# Fitting a nanobody to a mixed surface on a thioredoxin domain-containing protein

This site on a thioredoxin domain-containing protein poses a familiar chemical problem. Hydrophobic side chains from helices and strands lie beside charged residues and exposed backbone, so a binder has to cover the greasy parts without stranding polar groups away from water. None of the nanobodies here has been made or assayed, and their structures and binding effects are all predictions.

Target: MSRIVELSAPQFARFVAKGSSVVLFSASWCKPCKEMKPVFVDLEAKLHALAVFGKIDIAVSPTIAQMYGIRTVPSLAVFHEGRLLKVFAGSKSVSALKKAIVTELEDAS

Starting nanobody: QVQLQESGGGLVQAGGSLRLSCAASGRMSFLLYMGWYRQAPGKEREFVATISYGGSTNYADSVKGRFTISRDNAKNTVYLQMNSLKPEDTAVYYCAATTRVQVTDDLEDVEYEKWGQGTQVTVSS

Backbone model:
């Protein structure tokens, strides 16, 4: 079944260092993030063969979001081989995000 | 692939100001960190300042309050505003950049992939 990793700040760099990864930036105080949770679960189920999926709580780890210019939550960031490829700010549909993420990962490989 | 070009160095009297610029060109992902280092004759290269893509900064203690790092992400350019210059600031100043994600609670520890050729800053008494 799905395996979304709850990331701490010390784990973040290692998590994105190899292969492809998708990270959800969220916060417990963030009402739109509740809508994004099922979208992110569905994305992981559809894309687990292409990338590992993790989430980070910016209330616990605000420095990571600040470092990479993540100014809003929810935001979804795509990485490949330790390098940030794209940030999708705000809530979006599963189909729109799936298509966009696949495009970014194909362009990176 | 990324190329860095510094400019703005020169000779200035103590108490004066200079502004260094460093433009990045070539094919590149997000430049997650950019920074400035310096090397005086007979000394090891030392950290001056770092700025993240999101604008978080850190400075060496010896320059805090006098130097300001900033960046323009649209131009892939980092700046160092140097005020209240002292003879001790005389050095070759190097621009640095990386696209790699790193463990980063201490921006002084960022490891850089690309370095500029350096620009001379000379502060006379």
């Amino acid at each position: 079944m799905s395996r979304i990793v709850e990331l701490s700040a010390p784990q973040f760099a290692r998590f994105v260092a190899k292969g492809s990864s998708v990270v959800l930036f969220s916060a417990s105080w963030c009402k739109p993030c509740k809508e994004m949770k099922p979208v992110f679960v569905d994305l992981e189920a559809k894309l687990h063969a292409l990338a590992v999926f993790g989430k980070i709580d910016i209330a616990v780890s605000p420095t990571i979001a600040q470092m990479y210019g993540i100014r809003t939550v929810p935001s979804l960031a795509v990485f490949h081989e330790g390098r940030l490829l794209k940030v999708f700010a705000g809530s979006k549909s599963v189909s729109a995000l799936k298509k966009a993420i696949v495009t970014e990962l194909e362009d990176a490989s | 692939q990324v190329q860095l070009q510094e400019s703005g160095g020169g000779l200035v009297q103590a108490g004066g100001s200079l502004r260094l610029s460093c433009a990045a060109s070539g094919r590149m992902s997000f430049l997650l960190y950019m920074g400035w280092y310096r090397q005086a004759p007979g000394k090891e290269r030392e950290f001056v300042a770092t700025i993240s893509y999101g604008g978080s900064t850190n400075y060496a203690d010896s320059v805090k309050g006098r130097f300001t790092i900033s960046r323009d992400n649209a131009k892939n350019t980092v700046y160092l505003q140097m005020n209240s210059l002292k003879p001790e600031d005389t050095a070759v100043y190097y621009c640095a950049a990386t696209t790699r994600v790193q463990v980063t609670d201490d921006l002084e520890d960022v490891e850089y992939e690309k370095w500029g050729q350096g620009t001379q800053v000379t502060v006379s008494s």

Numbering runs sequentially along each chain and follows no antibody scheme. Every mutation is in the nanobody, and each mutant is built on and compared with the incumbent, the best design so far.

## 1. V101→I

V101 in CDR3 nestles among target F12, A13, V16, Y68, F79 and G82, and its backbone hydrogen-bonds to that of G82. Isoleucine comes out far behind in the prediction. No reliable complex emerges, but the pocket plausibly lacks room for another carbon.

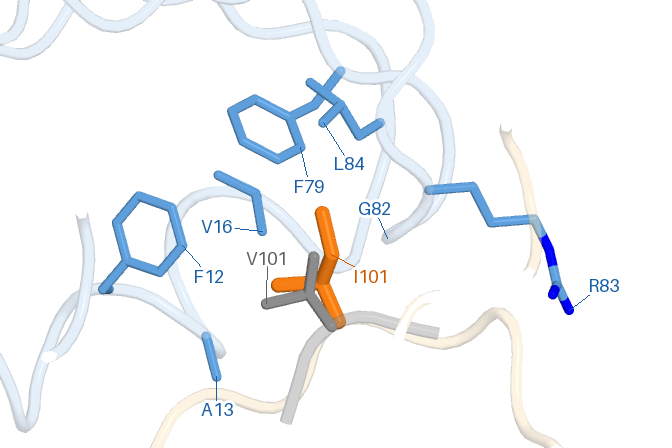
V101→I overlaid on the incumbent's pose, with the old side chain gray, the new one orange and target residues, including F12, V16 and F79, blue. Each close-up shows one of several predicted models, with close polar atoms joined by dashes; some don't hold up in repeat predictions, and the text doesn't count them.

## 2. T104→M

T104, also in CDR3, rests against target M67. Methionine is computed to be unfavorable. Its placement is uncertain, though a long, flexible chain may fit here less easily than compact threonine.

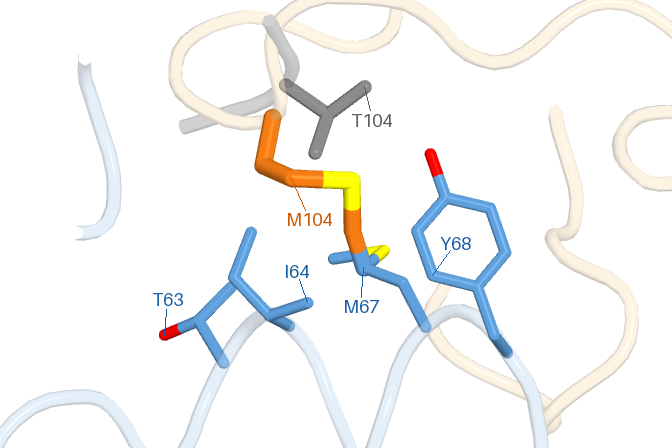
T104→M with target T63, I64, M67 and Y68.

## 3. L107→E

CDR3's L107 makes hydrophobic contact with target M67. Glutamate is expected to reduce affinity sharply. The modelled binding mode is unreliable, and the likely cost is putting a charge against a nonpolar side chain.

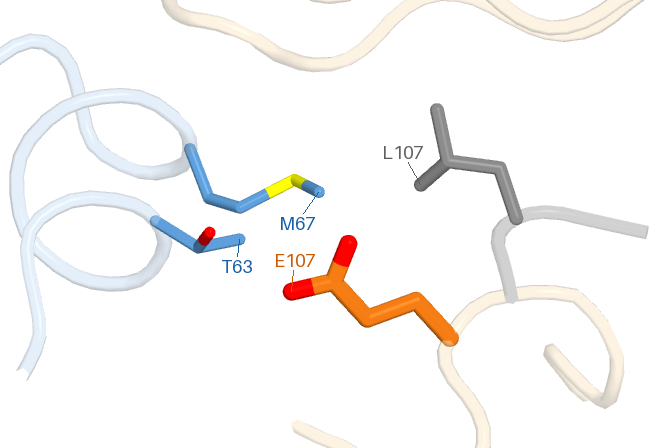
L107→E on the incumbent's pose, with target T63 and M67.

## 4. R100→D

R100 in CDR3 lies against target R83, bringing two positive charges close together. Reversing the charge is predicted to be very harmful. No dependable structure supports a new salt bridge, and arginine's long contact surface may be worth more than the repulsion costs.

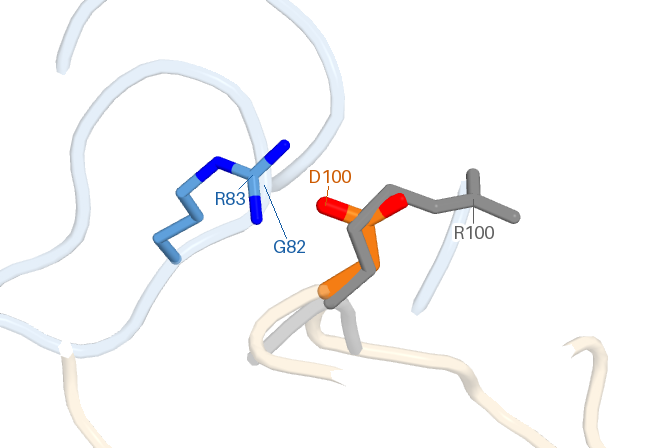
R100→D on the incumbent's pose, with target G82 and R83.

## 5. G54→L

G54 in CDR2 shares a backbone-to-backbone hydrogen bond with target M67. The calculation strongly disfavors leucine and leaves the complex unresolved. Such a close approach probably depends on glycine's small size or its unusual backbone freedom.

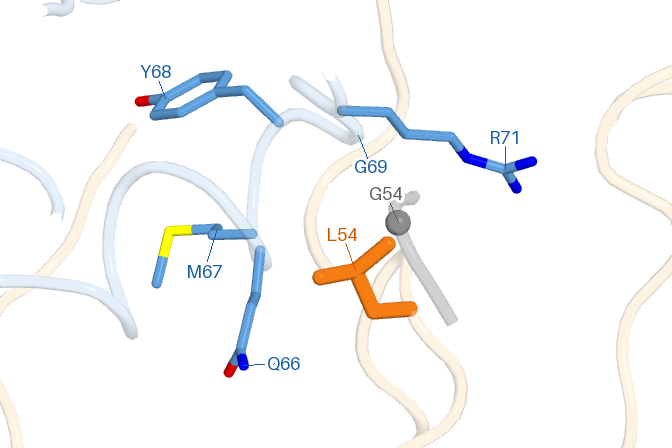
G54→L with target Q66, M67, Y68, G69 and R71.

## 6. F30→I

F30 in CDR1 covers target L84 and L85. The isoleucine mutant comes out behind in the prediction. Its contacts cannot be trusted, but a branched aliphatic group may cover this strand less well than a flat ring.

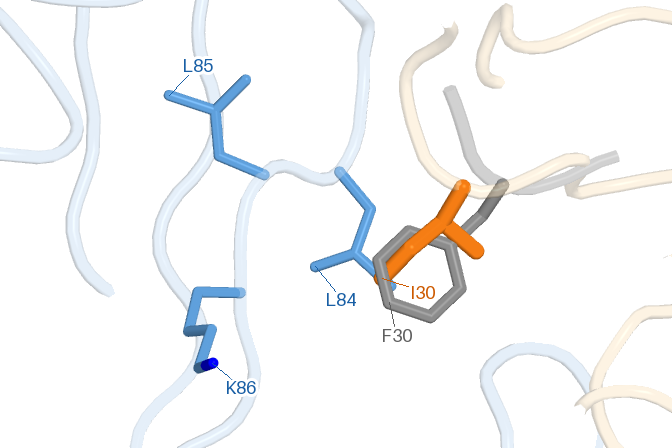
F30→I with target L84, L85 and K86.

## 7. F30→Y

Here the same ring over target L84 and L85 gains a hydroxyl. The mutation is predicted to be helpful, and this mutant becomes the incumbent. Y30 keeps both leucine contacts and also reaches target K86. Extra coverage likely explains the gain, since no new hydrogen bond appears.

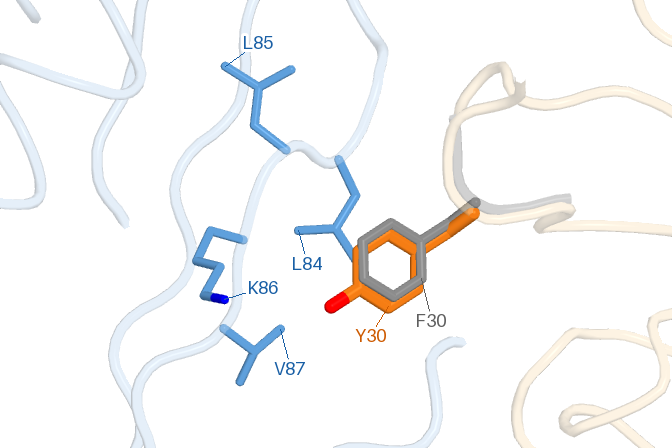
F30→Y with target L84, L85, K86 and V87.

## 8. Q102→L

Q102 in CDR3 only grazes target A13 and Y68. Leucine is computed to be highly unfavorable, with no convincing placement on the target. Such light contacts do not explain a loss this large.

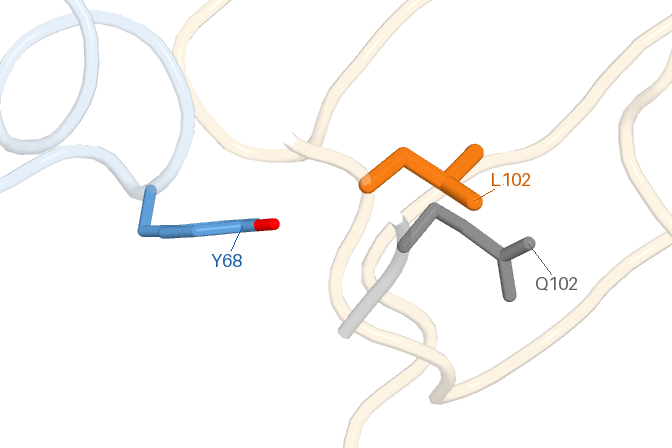
Q102→L on the incumbent's pose, with target Y68.

## 9. G54→W

Tryptophan replaces the CDR2 glycine that bonds to the backbone of target M67. This mutant falls far behind in the prediction. Its geometry is unsettled, but as with leucine, added bulk probably obstructs the meeting of the backbones.

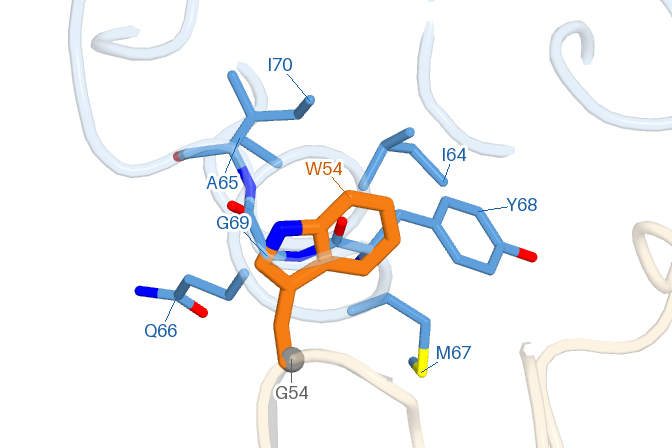
G54→W on the incumbent's pose, with target I64 through I70.

## 10. Y30→L

The incumbent's Y30 spans target L84, L85 and K86. Leucine is expected to reduce affinity greatly and yields no credible complex. Together with the isoleucine result, this suggests that the position needs an aromatic ring as well as hydrophobicity.

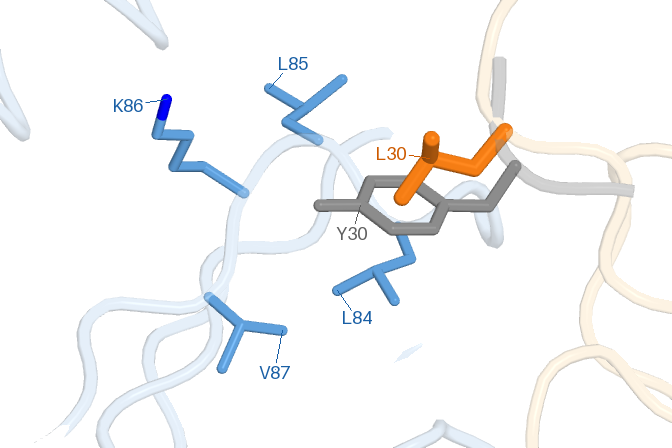
Y30→L with target L84, L85, K86 and V87.

## 11. Y33→A

Y33 in CDR1 presses against target M67 and Y68 and hydrogen-bonds to the latter. Trimming it to alanine is strongly disfavored by the calculation. The resulting arrangement is uncertain, but a methyl group presumably replaces neither the ring's packing nor its hydrogen bond.

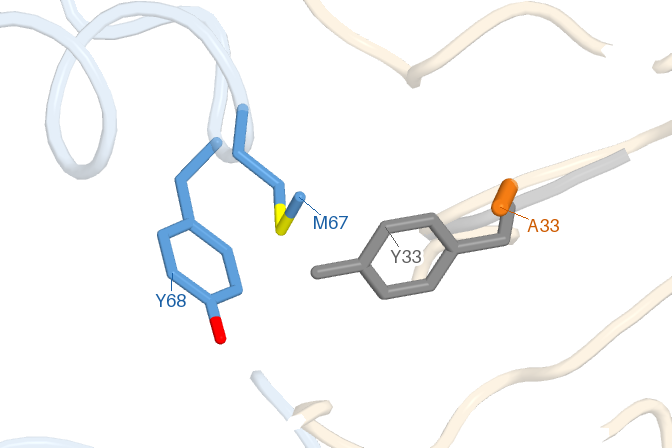
Y33→A with target M67 and Y68.

## 12. R100→Y

A neutral aromatic takes the place of the arginine alongside target R83. The swap is predicted to be very harmful, and no clear binding mode remains. Since aspartate also loses, relieving the repulsion seems insufficient, even with a large replacement.

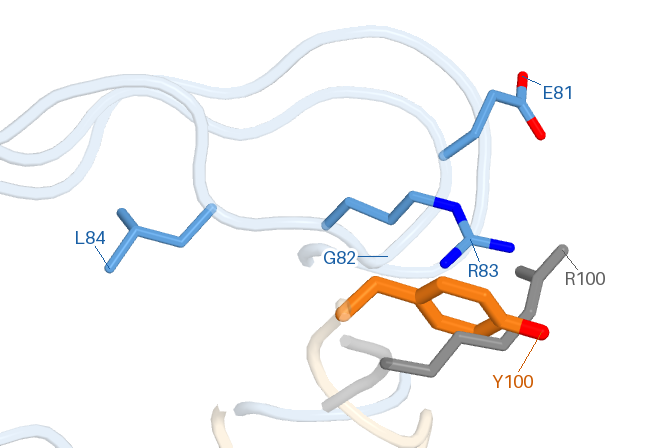
R100→Y on the incumbent's pose, with target E81 through L84.

## 13. E113→F

E113 in CDR3 forms a salt bridge with target R83. Phenylalanine comes out far behind in the prediction. It cannot be placed reliably, but the loss probably reflects removing a countercharge where target R83 and binder R100 crowd together.

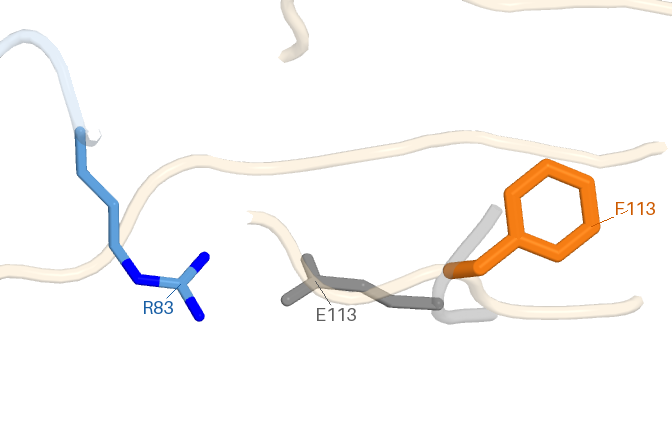
E113→F on the incumbent's pose, with target R83.

## 14. V101→K

Lysine replaces the valine in the pocket lined by target F12, V16, Y68 and F79. A large drop in affinity is expected. The model is too uncertain to give contacts, but lysine is likely too long, and burying its charge would add a penalty that isoleucine avoids.

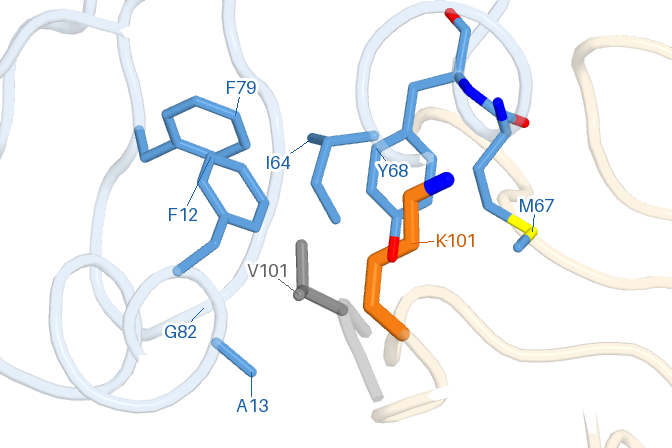
V101→K on the incumbent's pose, with target residues including F12, Y68 and F79.

## 15. N58→Y

N58 in CDR2 has no consistent contact with the target. Tyrosine is favored by the calculation and joins Y30 in the incumbent. Y58 makes no lasting contact either, while binder S56 loses its contact with target M67 and binder V103 loses its contact with target A13. These changes do not explain the gain, which may be indirect.

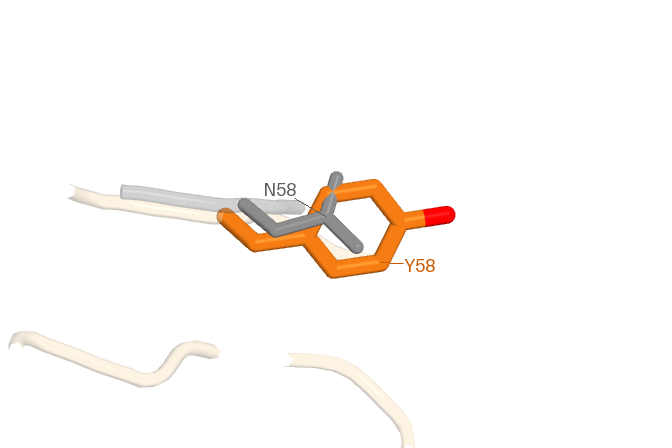
N58→Y, with no target residue near enough to draw.

## 16. Y53→R

Y53 in CDR2 lightly brushes target M67 and Y68. Arginine is computed to be strongly unfavorable. With no trustworthy structure, the reason is a guess: the ring may support the loop, or a charge may suit this largely nonpolar patch poorly.

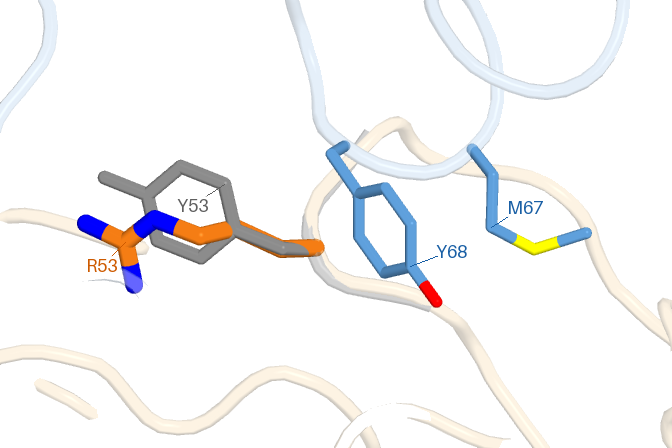
Y53→R on the incumbent's pose, with target M67 and Y68.

## 17. Q102→V

Valine replaces the glutamine that skims target A13 and Y68. The prediction puts this mutant far behind, without a well-defined complex. Contacts again offer little explanation, though losses with both leucine and valine hint that polar glutamine helps CDR3 keep its shape.

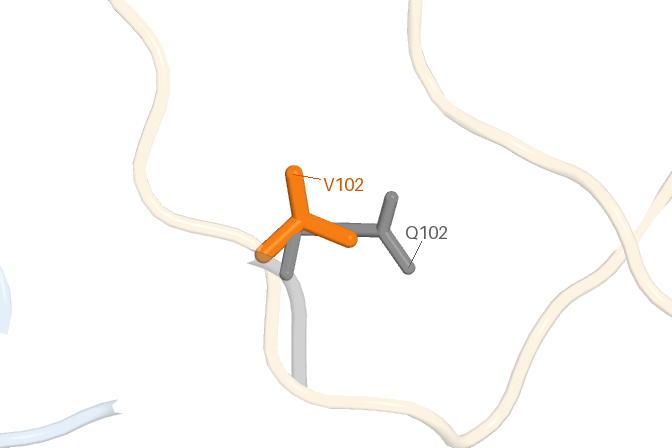
Q102→V, with no target residue near enough to draw.

## 18. S29→M

S29 in CDR1 makes only glancing contact with target R83, L84 and L85. Methionine is expected to enhance affinity and is carried forward with Y30 and Y58. M29 settles against target R83, probably because its longer nonpolar chain reaches surface that serine cannot.

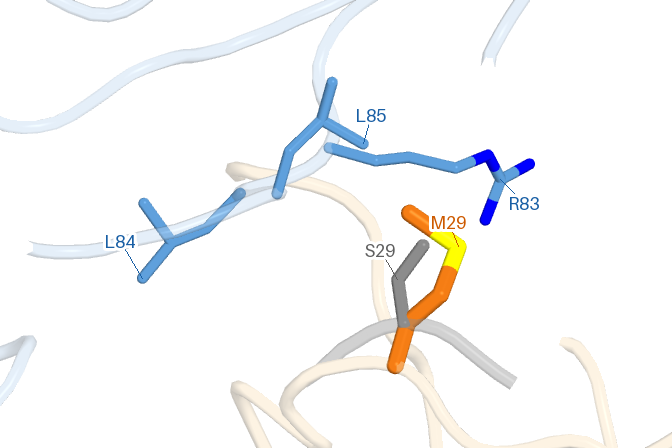
S29→M with target R83, L84 and L85.

## 19. R100→S

In this incumbent, R100 still lies against target R83 and also hydrogen-bonds to the backbone of target E81. Serine is predicted to be severely harmful. Its position is uncertain, but it is probably too short for either interaction, which fits the preference for arginine over aspartate and tyrosine.

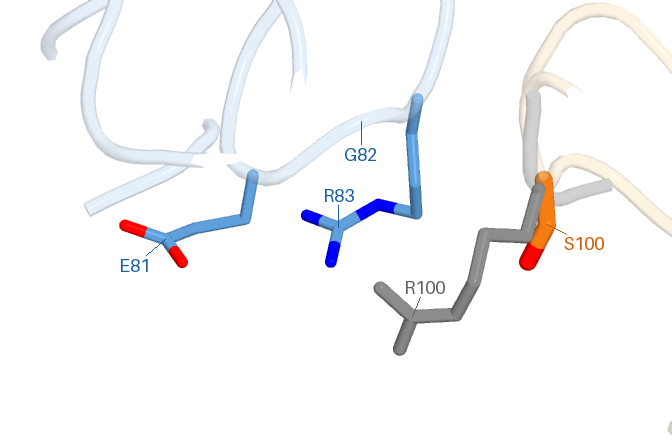
R100→S with target E81, G82 and R83.

## The resulting design and what the target wants

The best design overall is mutant 18, which carries S29→M, F30→Y and N58→Y. It comes out far ahead of the start in the prediction, and its interface is modelled with confidence.

Final nanobody: QVQLQESGGGLVQAGGSLRLSCAASGRMMYLLYMGWYRQAPGKEREFVATISYGGSTYYADSVKGRFTISRDNAKNTVYLQMNSLKPEDTAVYYCAATTRVQVTDDLEDVEYEKWGQGTQVTVSS

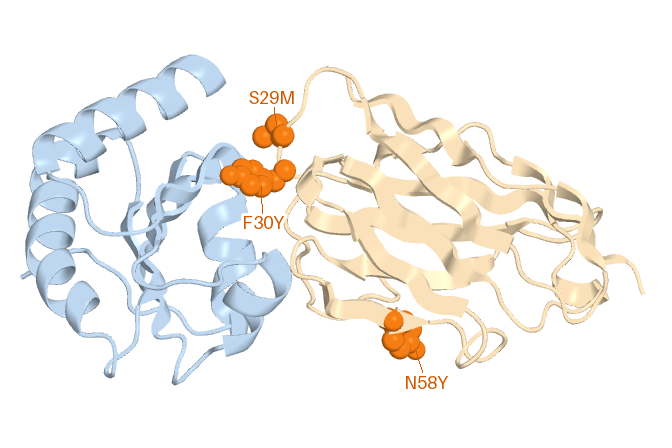
The whole final complex, with the target pale blue, the nanobody pale orange and the side chains that differ from the start as orange spheres.

The predictions favor a small hydrophobic side chain, valine, at binder position 101, in the pocket around target F12, V16 and F79. Over target L84 to K86, they favor an aromatic at binder position 30, with tyrosine ahead of phenylalanine. Around target M67 and Y68, they prefer the binder's tyrosines at 33 and 53, glycine at 54 for the backbone hydrogen bond, and nonpolar leucine at 107. In the final model, binder Y53 rests against target Y68, and binder L32 and S52 also contact this patch, though neither is varied.

Target R83 is best served in these models by a mixed set of binder partners: M29 for packing, T99 (also unvaried) for a hydrogen bond, E113 for a salt bridge, and R100 alongside it despite the like charge. The calculations also prefer binder Y58, Q102 and T104, although none makes a firm contact in the final complex.

The predictions argue against adding bulk at binder positions 54 or 101, introducing charge at 53, 101 or 107, removing the rings at 30 or 33, and making 102 aliphatic. They also favor keeping both R100 and E113, so an apparent charge clash should be weighed with its neighbors before it is removed.